# Nanobody substitutions at a surface of Gallaecimonas aminodeoxychorismate lyase

The nanobody (VHH) covered a surface of Gallaecimonas aminodeoxychorismate lyase formed by two helices and the neighboring loops and short strands, with charged side chains among polar and hydrophobic ones. All structures and binding effects described here were computed, and none was measured experimentally.

Target sequence, possibly one domain of the enzyme: MLSLEPYPSRLQYGDGHFTTVRVSAGLPVNWQAHQYRLDEACARLAMAPIDWQALTPAVMAEAKLQGQGGLKILVARAPGGRGYKPGPGENHIWLSRFAEPAHYPQWRQAGISLAQLPITLGSSPLLAGLKHCNRLEQVLAAQALIELNCDDGILLDESGHVVSAISANVFWFNDGKLHTPSLDKAGVQGTLRSQILAQSSVLVGRWGFDALLAADEVFITNALMGVVPVRRIEPKHFGDFSQTRSLINNLQL

Starting nanobody: QVQLVESGGGLVQAGDSLRLSCAASGLFFNYYYMGWFRQAPGREREFVASIQQSGNTEYGTDSVKGRFAISRDNAKNTMYLQMNSLKPEDTAVYYCAAAFEALSEESYRYWGQGTQVTVSS

Residues were numbered sequentially along each chain, not by an antibody scheme. Each trial made one substitution in the baseline, the best nanobody so far, and was compared with it.

## CDR3 at the target's loops and strands

In trial 1, p.Glu101Asp raised computed binding and became part of the baseline. Binder Glu101 had formed a salt bridge with target Arg193 and hydrogen bonds to Ser182 and the backbone of Leu183 and Asp184, but its negative charge lay close to that of Asp184. The shorter aspartate kept the salt bridge and the Leu183 bond, gave up the other bonds, and rested against Ser182 and Val204. It was no longer close to Asp184, so relief of repulsion may have contributed. Elsewhere, binder Ser107 and Arg109 gained hydrogen bonds to target Asp184 and the Pro125 backbone, respectively, while binder Ser54 lost its packing against target Ser200.

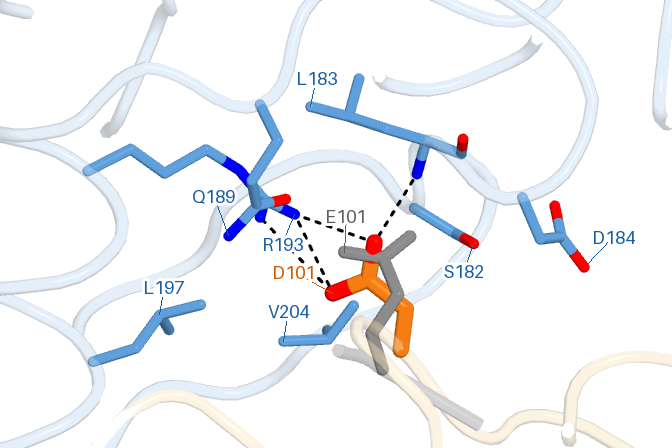
The p.Glu101Asp substitution near target Ser182, Leu183, Asp184 and Arg193, with the old side chain in gray, the new one in orange and target residues in blue. These views use one predicted model apiece and draw its polar contacts as dashes; the description keeps to bonds found in a majority of the models.

Trial 2, p.Leu103Ile, left predicted affinity essentially unchanged and was not retained. Binder Leu103 lay against target Ser182, Gly205 and Arg206. Isoleucine kept these neighbors and also reached Val204, suggesting that either branched hydrophobic shape suited the site.

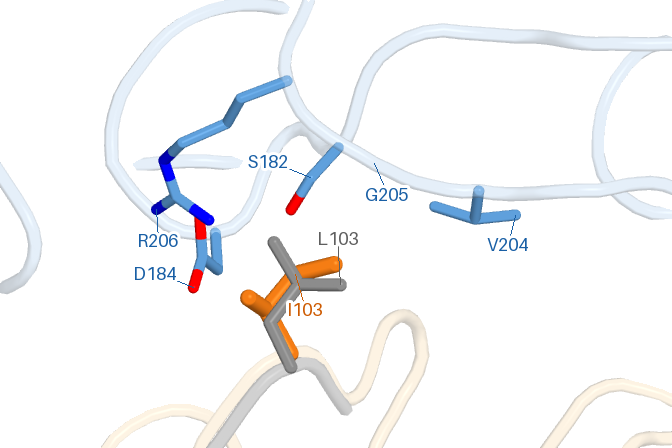
The p.Leu103Ile substitution beside target Ser182, Val204, Gly205 and Arg206.

## CDR1 on the helices and CDR2 at the adjoining loop

With p.Tyr31Leu in trial 3, computed binding went down sharply, and tyrosine was kept. Binder Tyr31 had bridged the helices, touching target Ala33 on one and Ser194, Gln195 and Ala198 on the other. The variant could not be placed reliably on the target, so its contacts were unknown. Leucine may have been too small to replace the broad aromatic ring.

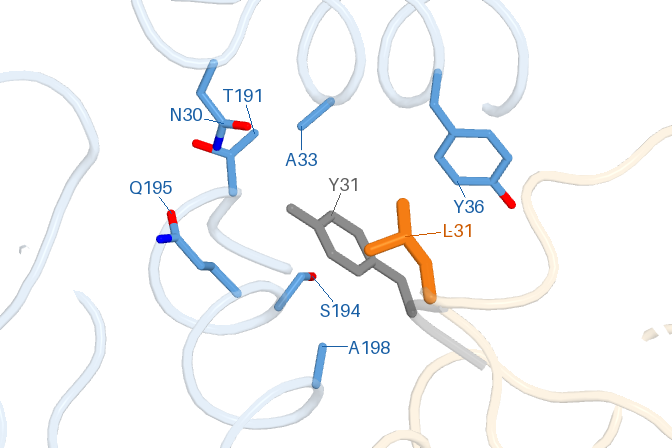
The p.Tyr31Leu substitution among target Ala33, Ser194, Gln195 and Ala198.

The calculation was indifferent to p.Asn56Ala in trial 4, and the baseline stood. Binder Asn56 had hydrogen-bonded to target Ser201, which alanine only grazed, while binder Ser54 regained contact with target Ser200. The lost bond may have been worth little, as is common when water can supply an alternative partner.

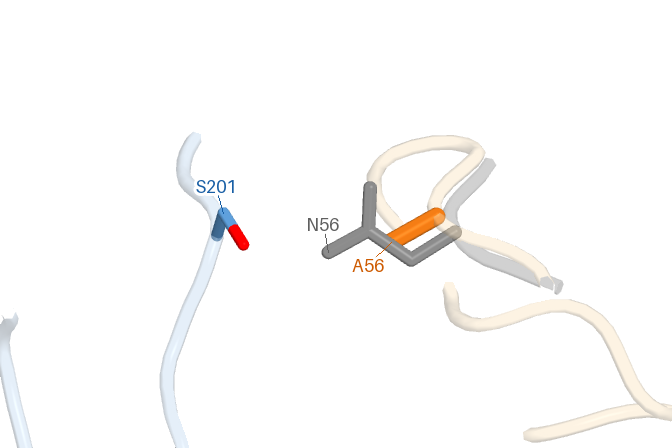
The p.Asn56Ala substitution next to target Ser201.

In trial 5, p.Phe28Leu gave about the same predicted affinity and was set aside. Both binder side chains rested on target Gln32, Ala33 and Tyr36, so this helical patch apparently did not require an aromatic partner.

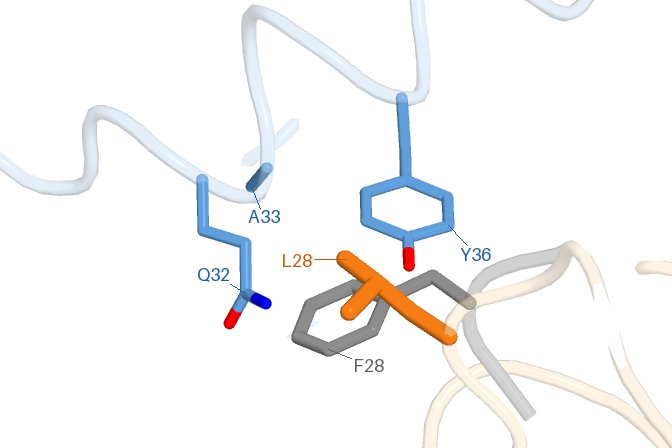
The p.Phe28Leu substitution against target Gln32, Ala33 and Tyr36.

## CDR3 opposite target Arg193

Trial 6, p.Asp101Ser, was predicted to diminish binding greatly and was discarded. Binder Asp101 had paired with target Arg193 and bonded to the Leu183 backbone, whereas the variant yielded no dependable binding geometry. Serine can form hydrogen bonds but has no charge, pointing to the salt bridge as a likely requirement.

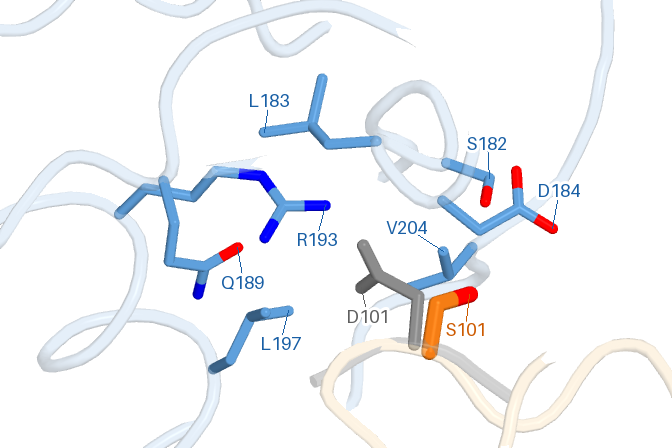
The p.Asp101Ser variant laid onto the baseline pose, near target Ser182, Leu183 and Arg193.

In trial 7, p.Asp101Leu was strongly disfavored by the calculation, and aspartate stayed. Again the placement of the nanobody was uncertain. Leucine resembles aspartate in shape but can neither pair with target Arg193 nor accept a hydrogen bond from the backbone. Across the residues tried, this position appeared to need a carboxylate, preferably on the shorter side chain.

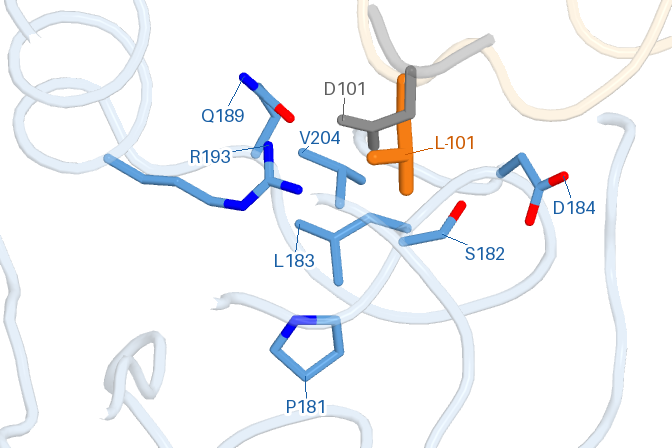
The p.Asp101Leu variant laid onto the baseline pose, near target Leu183, Arg193 and Val204.

## The loops around target Ser200 and Asp184

Predicted affinity was higher with p.Ser54Ala in trial 8, and this design became the baseline. Binder Ser54 had made only glancing contact with target Leu197, Ala198, Ser200 and Ser201. Alanine settled against Ser200, and binder Tyr31 gained a hydrogen bond to target Asn30. Removing a hydroxyl that lacked a steady partner on the target may have made this spot easier to bury.

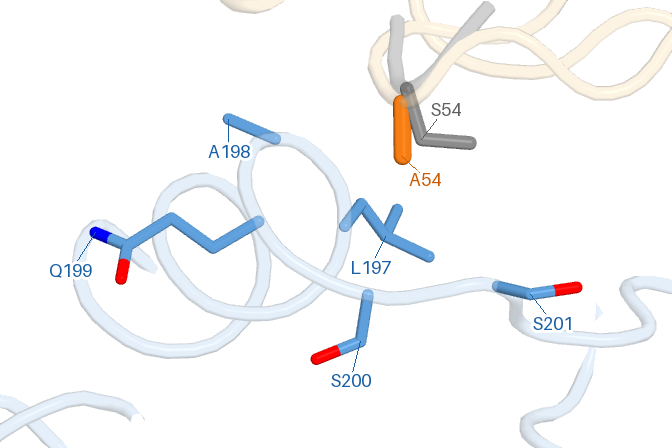
The p.Ser54Ala substitution beside target Leu197, Ala198, Ser200 and Ser201.

In trial 9, p.Ser107Ile sent computed binding far down and was dropped. Binder Ser107 had hydrogen-bonded to target Asp184, whereas isoleucine merely pressed against it. The bond from binder Tyr31 to target Asn30 also disappeared. A bulky nonpolar group probably shielded the carboxylate from water without offering it a replacement partner.

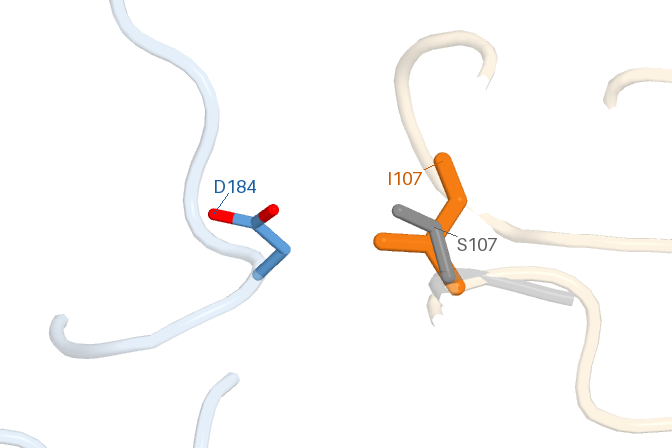
The p.Ser107Ile substitution next to target Asp184.

## CDR3 and CDR1 from target Tyr36 and Glu40 to the strand

Trial 10, p.Phe100Arg, was predicted to boost binding and was carried forward. Binder Phe100 had lain against target Glu40 and Gln189. Arginine preserved that packing and added a salt bridge to Glu40 and a hydrogen bond to Ser194. This better polar match apparently outweighed the loss of contacts from binder Phe28 to target Gln32 and Ala33, and from binder Tyr31 to target Asn30.

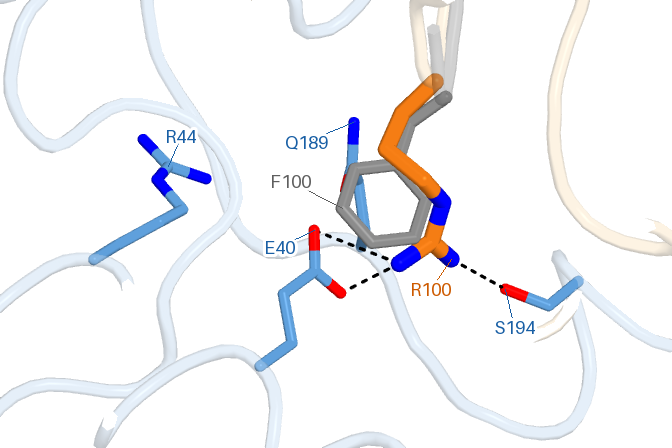
The p.Phe100Arg substitution among target Glu40, Arg44, Gln189 and Ser194.

Trial 11 repeated p.Leu103Ile on this baseline, and computed binding again held level, so leucine remained. Isoleucine touched target Ser182 and Arg206 but lost Gly205. Binder Tyr32 gained packing and a hydrogen bond with target Tyr36, while binder Asp101 stopped resting on target Ser182. These shifts were evidently minor or offsetting.

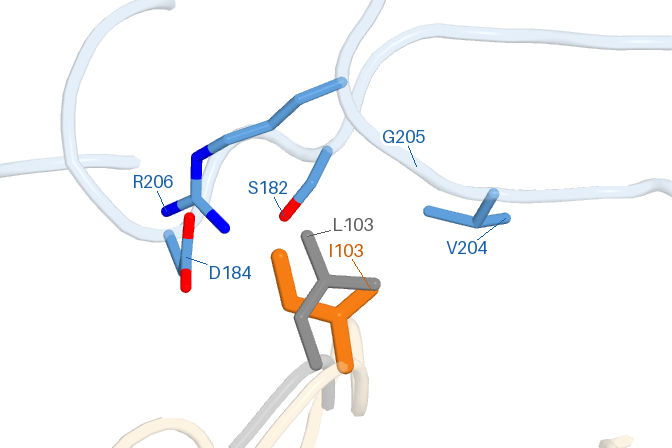
The p.Leu103Ile substitution beside target Ser182, Gly205 and Arg206.

In trial 12, p.Phe28Tyr made no appreciable difference to predicted affinity and was not adopted. Either binder ring lay against target Tyr36, and the added hydroxyl found no partner on the target.

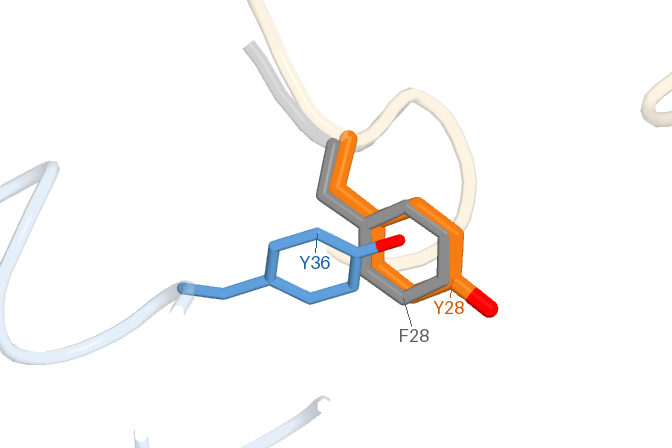
The p.Phe28Tyr substitution against target Tyr36.

Predicted affinity was much lower with p.Arg100Leu in trial 13, so arginine was retained. Leucine still touched target Gln189 but lost the Ser194 bond and all contact with Glu40, although binder Phe28 recovered its contact with target Gln32. Since phenylalanine had also reached Glu40, the site probably rewarded both reach and positive charge, and leucine offered neither.

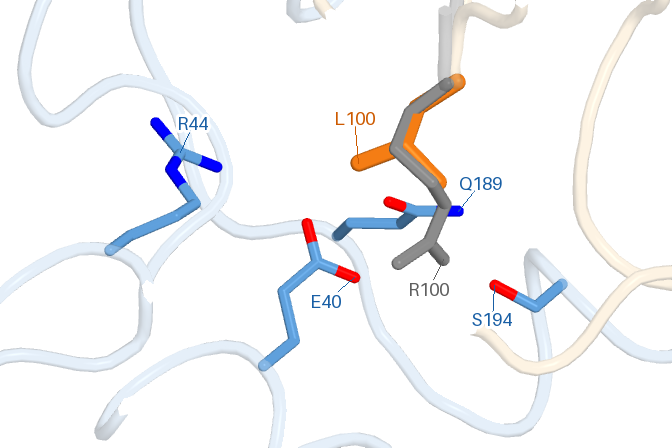
The p.Arg100Leu substitution among target Glu40, Gln189 and Ser194.

In trial 14, p.Tyr33Val was favored by the calculation and entered the baseline. Binder Tyr33 had rested on target Val204, whereas valine made no persistent target contact. Binder Tyr32 gained packing and a hydrogen bond with target Tyr36, and binder Arg109 lost its bond to the target Pro125 backbone. The contacts did not clearly explain the gain, because the same Tyr32 interactions had appeared without benefit in trial 11.

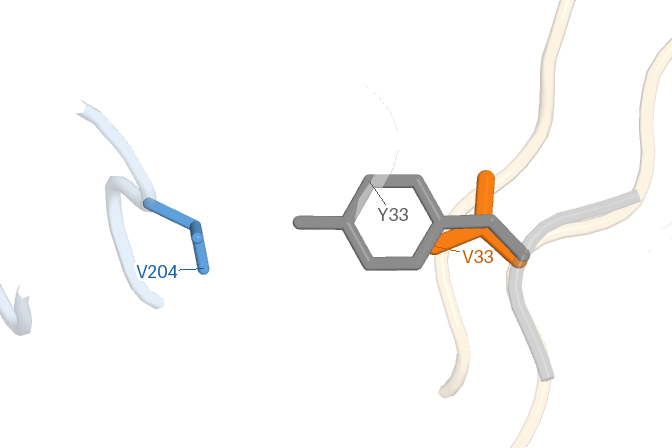
The p.Tyr33Val substitution near target Val204.

## The interface as a whole

The best design was p.Tyr33Val+p.Ser54Ala+p.Phe100Arg+p.Glu101Asp. Its predicted affinity was far higher than that of the starting nanobody, and its interface was modelled with confidence.

Final nanobody: QVQLVESGGGLVQAGDSLRLSCAASGLFFNYYVMGWFRQAPGREREFVASIQQAGNTEYGTDSVKGRFAISRDNAKNTMYLQMNSLKPEDTAVYYCAAARDALSEESYRYWGQGTQVTVSS

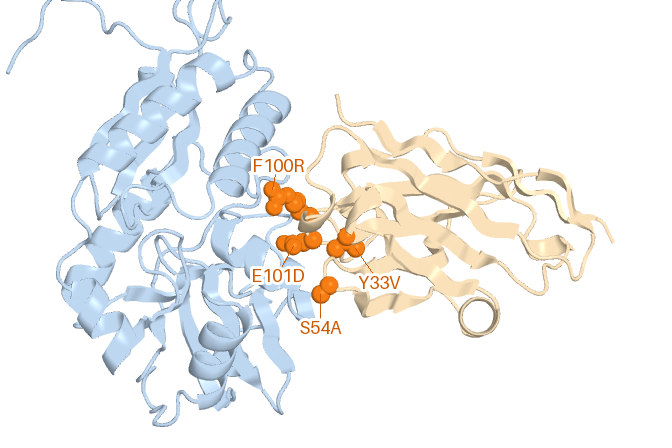
The whole final complex, with the target in pale blue, the binder in pale orange and side chains that differ from the start as orange spheres.

The predictions favored a binder anchored by adjacent, opposite charges in CDR3: Arg100 reaching target Glu40 and Ser194, and Asp101 meeting target Arg193 and the Leu183 backbone. They also favored tyrosine at binder position 31 across the helices, a small polar side chain at 107 near target Asp184, alanine at 54 against target Ser200, and valine over tyrosine at 33.

Other binder positions were tolerant, with phenylalanine, leucine or tyrosine serving at 28, leucine or isoleucine at 103, and asparagine or alanine at 56. The changes to avoid, according to the calculations, were removing the negative charge at 101, placing leucine at 31 or 100, and setting a bulky hydrophobic residue at 107 against target Asp184.